# Designing a minibinder for a Bacillales HAD hydrolase

The target is HAD hydrolase, family IA, variant 1, from Bacillales.

Target sequence: MYKAFIFDIDGTMLDNEGAVLHSLQALLAEKGIEVEQDDLRFALGIPGDKALAKFPIEDRERALDEWIEKELAFMEEITVFPMIEETLRELPLCGVVSSKNQFEMEHGFYPFGLAKYFDGIVCASDTELHKPNPDPLLKCMELLQVSPEETVYIGDSIYDMQCAHAAGADFALASWGARDHTPFKEAEIILKKPTDLLEYR

Starting binder: MKTKEQIQEQAVDTFIYFIVNGFLEGSSKLADPIFELLKEEGELMASEFPEGSEEYDVFMETFLARYEEEKEKYEASQ

Co-folded model of the target and the binder:
């Protein structure tokens, strides 16, 4: 089966959609921009600076930092998906690959107490090229001392799947975090719940 | 090696993925910036195929056909 199980964070381990949308709406409201949360859903799947570029904001770098800080105010809306921690306890070798930058990791991941389960953690600050490029996953496999053939990447986005396949690894869809499974026909595994991974150890 | 039909299906599925994940939901006030972003993300996903390859062109042609269809509908509703 697989030696290494590498996870995305948002939409895979953390249910954070509500907090992301609330915090963005609150940020924009402070800047005089009134937008409904449904109009902001495009931001869930792209880098935060790219999402902010679509609004008339003078200092987007500062606004991005402010947005991340506002997510902390909605942190109680963020939960770990059911069965994630239970699954991590039973897997042999785990890693993380995320599009979060170092600041987002410190404020939006480490406080949830899951880092102890991982032997390799790669965030966007650790590589020059980011998902869907294979670079962050290859770096994580290097940290874990595993080959692509021994590795499954667990994620909820088409960027995750393309990253895995470009790295030569298998992709497992975290279907609990995905709205539509249709684009994932090339996924090697479709997971209905996190404990399904225990069949592949 | 993907067939032309597989690449066309992938392009449609990618477009649908973006729609389902909130691109083009909501207010018309964001339509133009969101359409620009949608095109950019489609190009990023097409990078699986070498730029200038037939596979890249099949993907982009198929994706952009759905993009233009949706853009025309949206503009007609203004």
């Amino acid at each position: 089966m697989y030696k290494a199980f590498i996870f995305d964070i948002d939409g895979t381990m953390l249910d954070n959609e509500g907090a992301v949308l609330h915090s963005l709406q609150a940020l924009l409201a402070e800047k005089g921009i009134e937008v409904e949360q449904d109009d902001l859903r495009f931001a869930l799947g792209i880098p935060g600076d790219k999402a902010l570029a679509k609004f008339p904001i003078e200092d987007r770098e500062r606004a991005l930092d402010e947005w991340i800080e506002k997510e902390l105010a909605f942190m109680e809306e963020i939960t770990v998906f059911p069965m994630i921690e239970e699954t991590l306890r039973e897997l042999p070798l785990c890693g993380v690959v995320s599009s979060k930058n170092q600041f987002e990791m410190e404020h939006g991941f480490y406080p949830f107490g899951l880092a102890k389960y991982f032997d390799g953690i790669v965030c966007a600050s650790d590589t020059e090229l980011h998902k869907p490029n294979p670079d962050p996953l290859l770096k994580c496999m290097e940290l874990l001392q595993v080959s692509p053939e021994e590795t499954v990447y667990i994620g909820d986005s088409i960027y995750d799947m393309q990253c895995a396949h470009a790295a030569g690894a298998d992709f497992a869809l975290a279907s609990w975090g995905a709205r539509d499974h249709t684009p994932f026909k090339e996924a090697e595994i479709i997971l209905k719940k996190p404990t399904d991974l225990l069949e592949y150890r | 090696m993907k067939t032309k039909e597989q690449i066309q299906e992938q392009a449609v599925d990618t477009f649908i993925y973006f729609i389902v994940n909130g691109f083009l939901e909501g207010s018309s006030k964001l339509a133009d910036p969101i359409f620009e972003l949608l095109k950019e993300e489609g190009e990023l996903m097409a990078s699986e195929f070498p730029e200038g390859s037939e596979e890249y062109d099949v993907f982009m042609e198929t994706f952009l056909a759905r993009y233009e269809e949706e853009k025309e509908k949206y503009e007609a509703s203004q």

All structures and binding effects here are computed predictions, not experimental measurements.

## 1. F23Y + E48A

Problem: Binder loop residue F23 rests on target F42, and E48, in helix 2, grazes target Q162. How does F23Y + E48A compare with the start?

Solution: Predicted binding is improved, making this mutant the current lead. The pose shifts, A48 settles against target P132 and Q162, and Y23 has no consistent contact. A small side chain may fit better at 48, though neither substitution is tested alone.

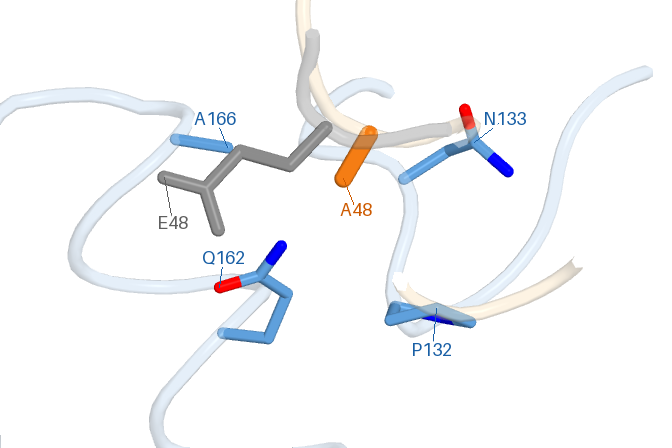
E48A near target P132 and Q162, with the old binder overlaid on the new pose; close-ups show old side chains gray, new ones orange and target residues blue. In every panel, a dashed line is a polar contact in that particular model; only those that persist from model to model count as bonds in the text.

## 2. F18Y + V20I + L30F

Problem: In helix 1, F18 contacts target Y159 and V20 brushes target D180, while loop residue L30 skims target F55. What follows from F18Y + V20I + L30F?

Solution: Predicted affinity falls sharply, so the lead stays. Y18 hydrogen-bonds to the backbone of target G45, I20 loses contact, and F30 meets target K54. The larger side chains may force the accompanying shift in pose.

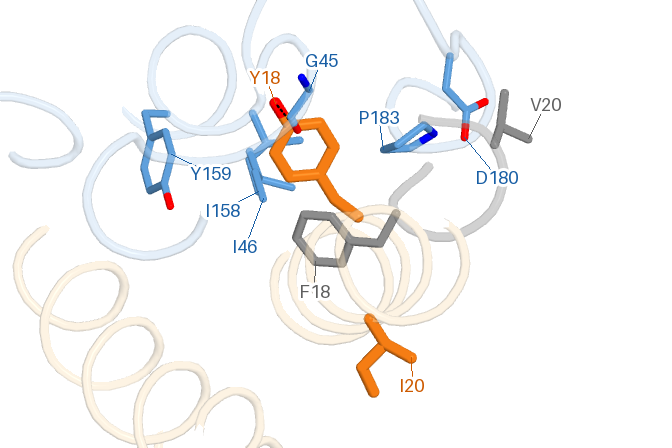
F18Y and V20I with target G45, I158, Y159 and D180.

## 3. E9Q + I16R

Problem: In helix 1, E9 forms a salt bridge with target K185 but lies near target E186, and I16 has no regular partner. What does E9Q + I16R do?

Solution: It scores above the current lead and replaces it. Q9 and R16 only brush target K185 and T182, respectively. Relieving repulsion from E186 may outweigh the lost bridge, although R16 could also contribute.

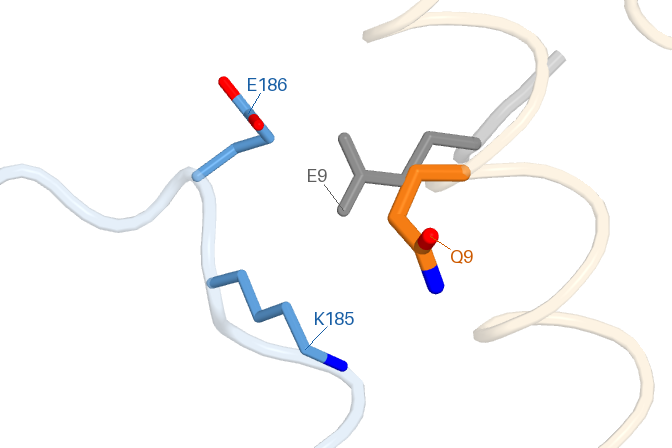
E9Q beside target K185 and E186.

## 4. R16H + N21F

Problem: R16 grazes target T182, and N21, in helix 1, shares a backbone hydrogen bond with target F42. How does R16H + N21F fare?

Solution: Predicted binding is essentially unchanged, and the lead is kept. H16 loses contact, while F21 lightly touches target F42 and I46, probably too little for its ring to help.

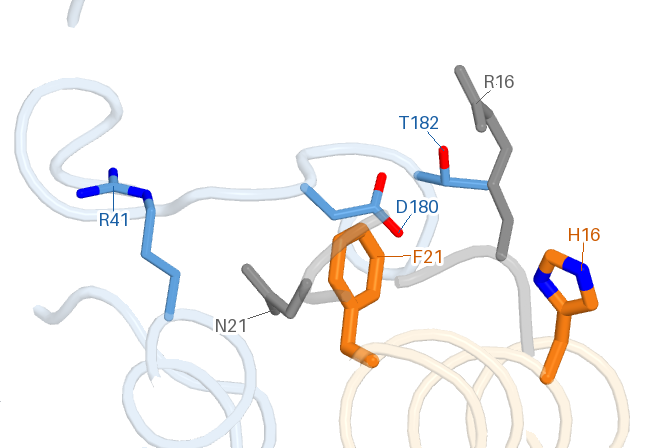
N21F and R16H with target R41, D180 and T182.

## 5. D13H + R16K

Problem: D13, in helix 1, lies against target P183 and pairs with target K185; R16 skims target T182. What is the effect of D13H + R16K?

Solution: The predicted effect is strongly negative, and both are dropped. H13 hydrogen-bonds to target E186 and still touches K185, while K16 loses contact. The missing salt bridge to K185 is a likely cost.

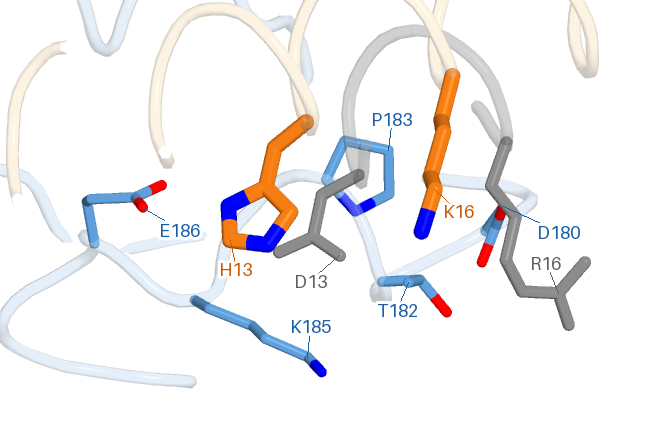
D13H and R16K near target T182, P183, K185 and E186.

## 6. Q9Y + L30Y

Problem: Q9 brushes target K185, and L30 leans on target F55. What happens with Q9Y + L30Y?

Solution: The mutant scores far below the current lead and is discarded. It cannot be placed reliably on the target, so contacts offer no explanation.

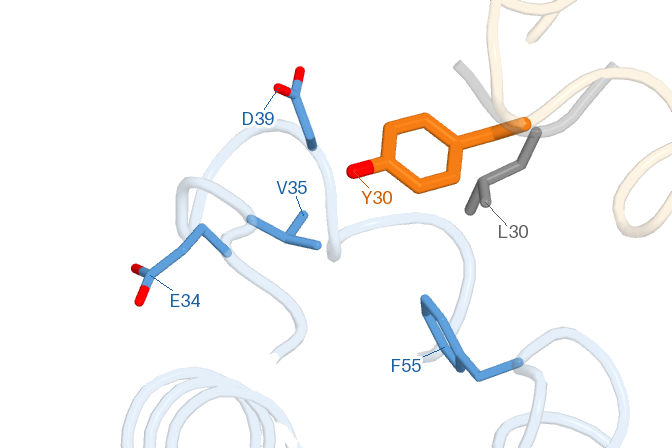
L30Y with target V35, D39 and F55.

## 7. E41T + A48F

Problem: E41, in helix 2, hydrogen-bonds to target Y159, and A48 sits against target P132 and Q162. How does E41T + A48F compare?

Solution: Predicted affinity drops steeply; the lead stands. T41 touches Y159 without the hydrogen bond, and F48 extends to target N133 and A166. Binder Q10 and M45 lose their hydrogen bonds to Q162, suggesting that the ring crowds this patch.

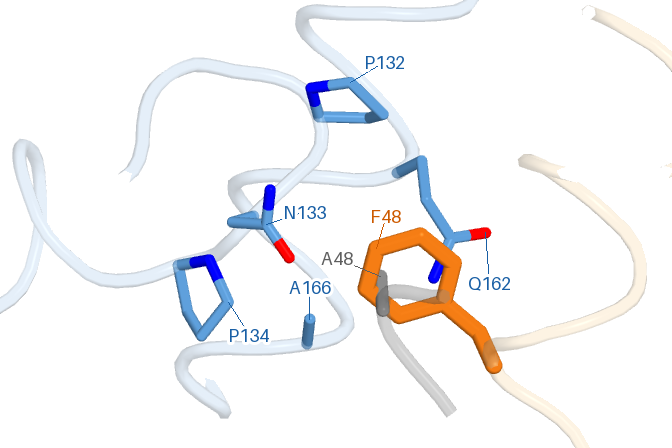
A48F among target P132, N133, Q162 and A166.

## 8. Y17H + A48V

Problem: Y17, in helix 1, covers target S157, I158 and P183; A48 meets target P132 and Q162. What does Y17H + A48V do?

Solution: It is expected to reduce affinity greatly and is set aside. H17 gives up S157, while V48 also reaches target A166. A smaller ring at 17, extra bulk at 48, or both may be responsible.

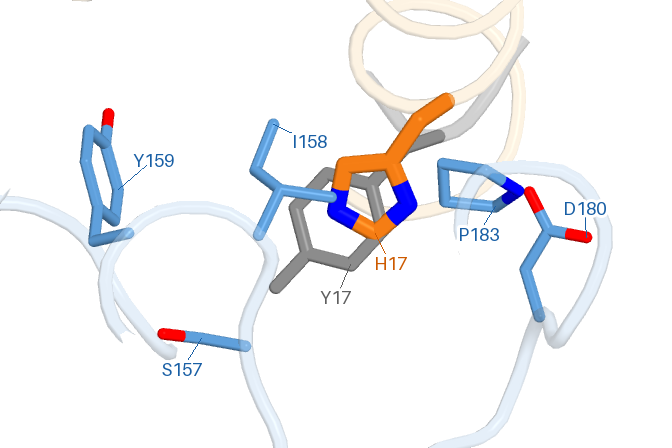
Y17H near target S157, I158 and P183.

## 9. E40D + S47L

Problem: In helix 2, E40 forms a salt bridge with target K54, and S47 grazes target N133. What follows from E40D + S47L?

Solution: Predicted binding is reduced, so neither is kept. D40 only skims target K50 and K54, and L47 brushes target Q162. Aspartate keeps the charge but may be too short for the bridge.

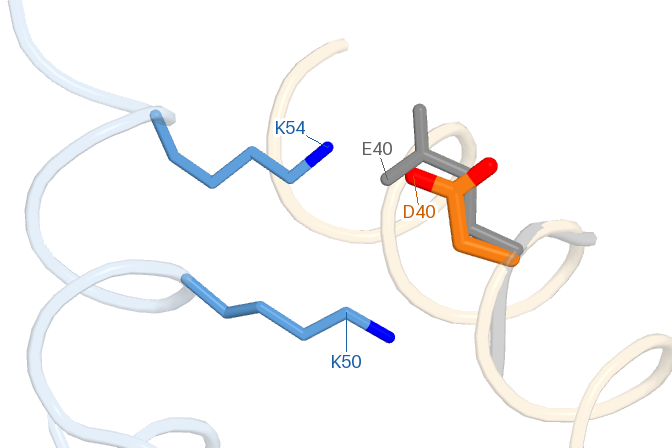
E40D beside target K50 and K54.

## 10. L30H + L37D

Problem: L30 contacts target F55, and L37, in helix 2, lies against target F42 and K54. How does L30H + L37D fare?

Solution: It scores about level with the current lead, which stays. H30 keeps F55 and adds target V35, while D37 forms a salt bridge with target K50. The charge pair may offset the lost hydrophobic packing.

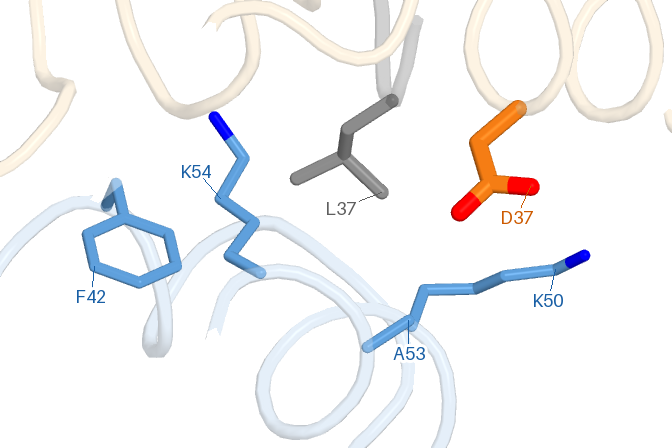
L37D with target F42, K50 and K54.

## 11. D13Q + Y23V + G26Y

Problem: D13 pairs with target K185, Y23 now rests on target F42, and loop residue G26 skims target D39. What is the effect of D13Q + Y23V + G26Y?

Solution: Predicted affinity falls a long way, and the mutant is dropped. Q13 touches K185 without a salt bridge, V23 only grazes F42, and Y26 lies against D39. As with D13H, losing the acid plausibly hurts, though the loop substitutions may too.

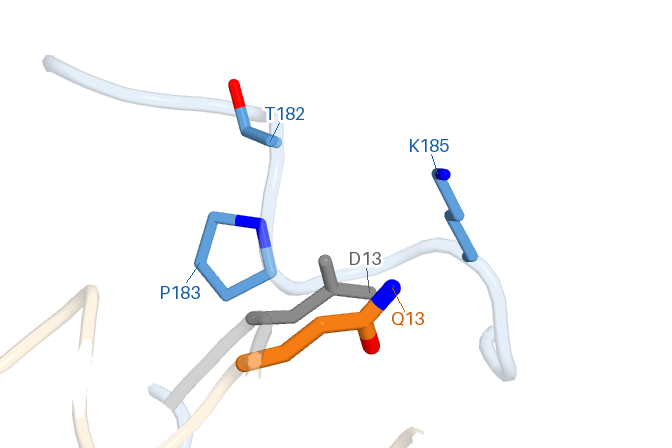
D13Q near target P183 and K185.

## 12. Q10R + L44F

Problem: Q10, in helix 1, hydrogen-bonds to target Q162, and L44, in helix 2, contacts target P132. What happens with Q10R + L44F?

Solution: The predicted effect is negative, so the lead is retained. R10 adds a hydrogen bond to target H165 and a salt bridge to target E186, and F44 adds target Y159. These richer contacts do not explain the decline.

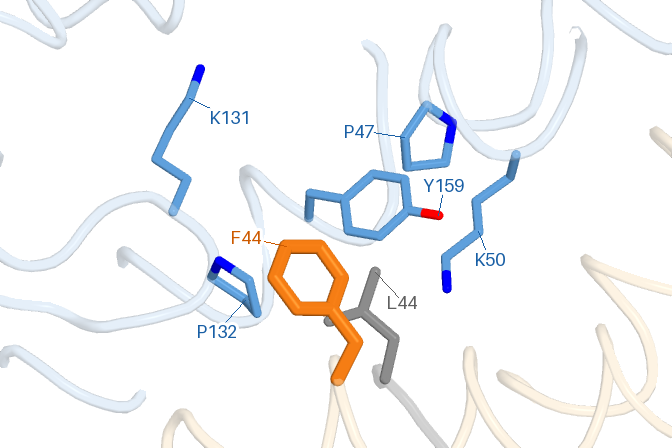
L44F with target P132 and Y159.

## 13. A11V + L30Y + L44E

Problem: A11, in helix 1, has no regular partner, L30 meets target F55, and L44 meets target P132. What does A11V + L30Y + L44E do?

Solution: It scores far below the current lead and is discarded, with no dependable binding arrangement. L30Y is a suspect because mutant 6 shares it, but a charge against nonpolar P132 could also hurt.

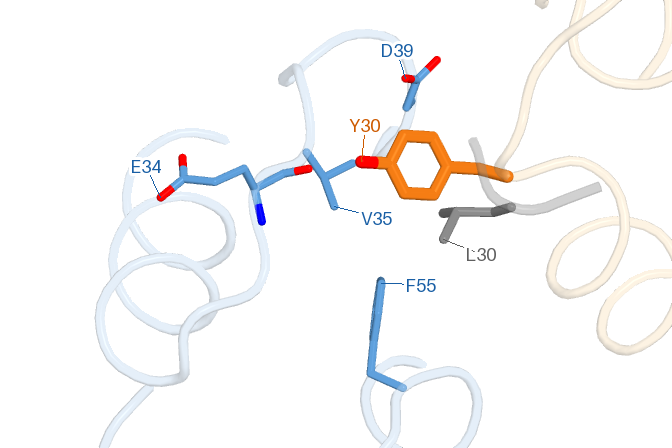
L30Y near target V35, D39 and F55, with the mutant overlaid on the earlier design's pose.

## 14. V20S + M45L + S47T

Problem: V20 lies against target D180. M45, in helix 2, contacts target P132, I158, Y159 and Q162, and S47 grazes target N133. How does V20S + M45L + S47T compare?

Solution: Predicted affinity rises greatly, and this becomes the current lead. S20 hydrogen-bonds to D180, L45 keeps the nonpolar contacts and a backbone hydrogen bond to Q162, and T47 brushes Q162. Binder N21 and E25 also engage target R179. A hydroxyl probably suits D180 better than valine does, but the credit cannot be divided.

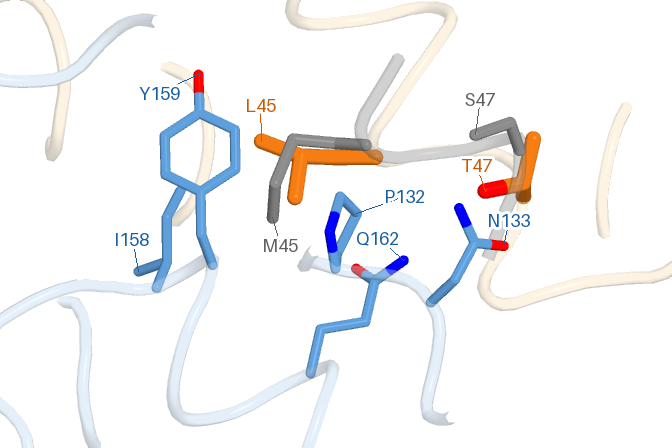
M45L and S47T with target P132, I158, Y159 and Q162.

## 15. N21D + I34V + L45Y

Problem: N21 makes a backbone hydrogen bond with target R179, I34 in helix 2 contacts target F42, and L45 sits against target P132, I158 and Y159. What follows from N21D + I34V + L45Y?

Solution: Predicted binding is much reduced, and the lead stays. D21 gains a salt bridge to R179, but V34 leaves F42, Y45 leaves P132, and binder R16 loses its bridge to target D180. These losses probably outweigh the gain.

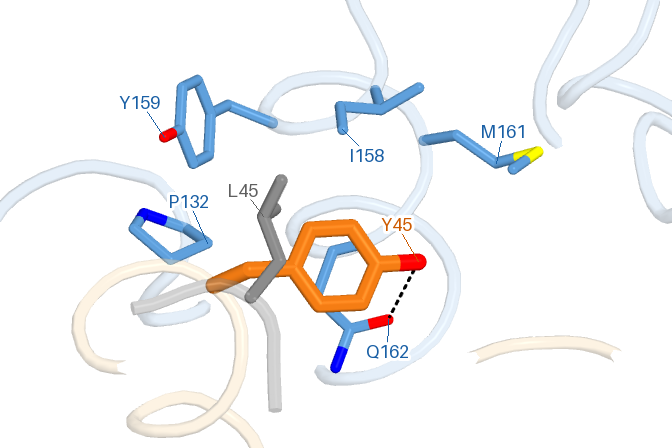
L45Y among target P132, I158, Y159 and Q162.

## What the predictions favor

Mutant 14 is the best overall, scoring far above the start with a confidently modelled interface. It carries E9Q + I16R + V20S + F23Y + M45L + S47T + E48A.

Final binder: MKTKEQIQQQAVDTFRYFISNGYLEGSSKLADPIFELLKEEGELLATAFPEGSEEYDVFMETFLARYEEEKEKYEASQ

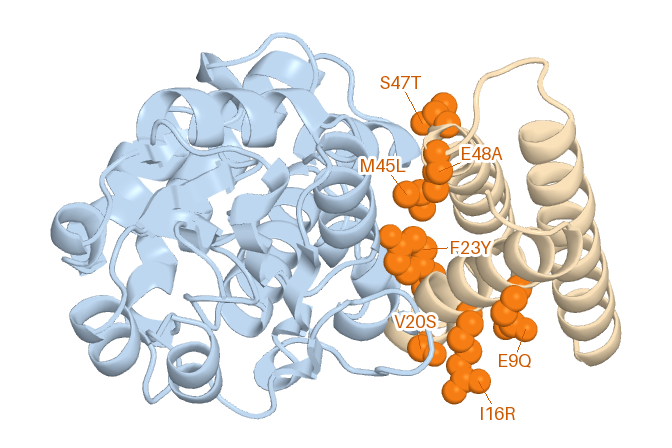
The final complex, with the target pale blue, the binder pale orange and side chains that differ from the start as orange spheres.

Substitutions were always combined, so preferences at single positions are inferences. In helix 1, the predictions favor an acid at 13 for target K185, tyrosine at 17 across target S157, I158 and P183, and serine at 20 and arginine at 16 for target D180. Neutral glutamine suits position 9, near target E186.

Binder Y23 and I34 cover target F42, while glutamates at 40 and 41 reach target K54 and K50. Leucines at 44 and 45 and a small alanine at 48 suit the target patch around P132, Y159 and Q162.

The predictions argue against removing the acid at 13, shortening 40 or 41, enlarging 48, and placing phenylalanine or tyrosine at 30, 44 or 45, even where that adds contacts.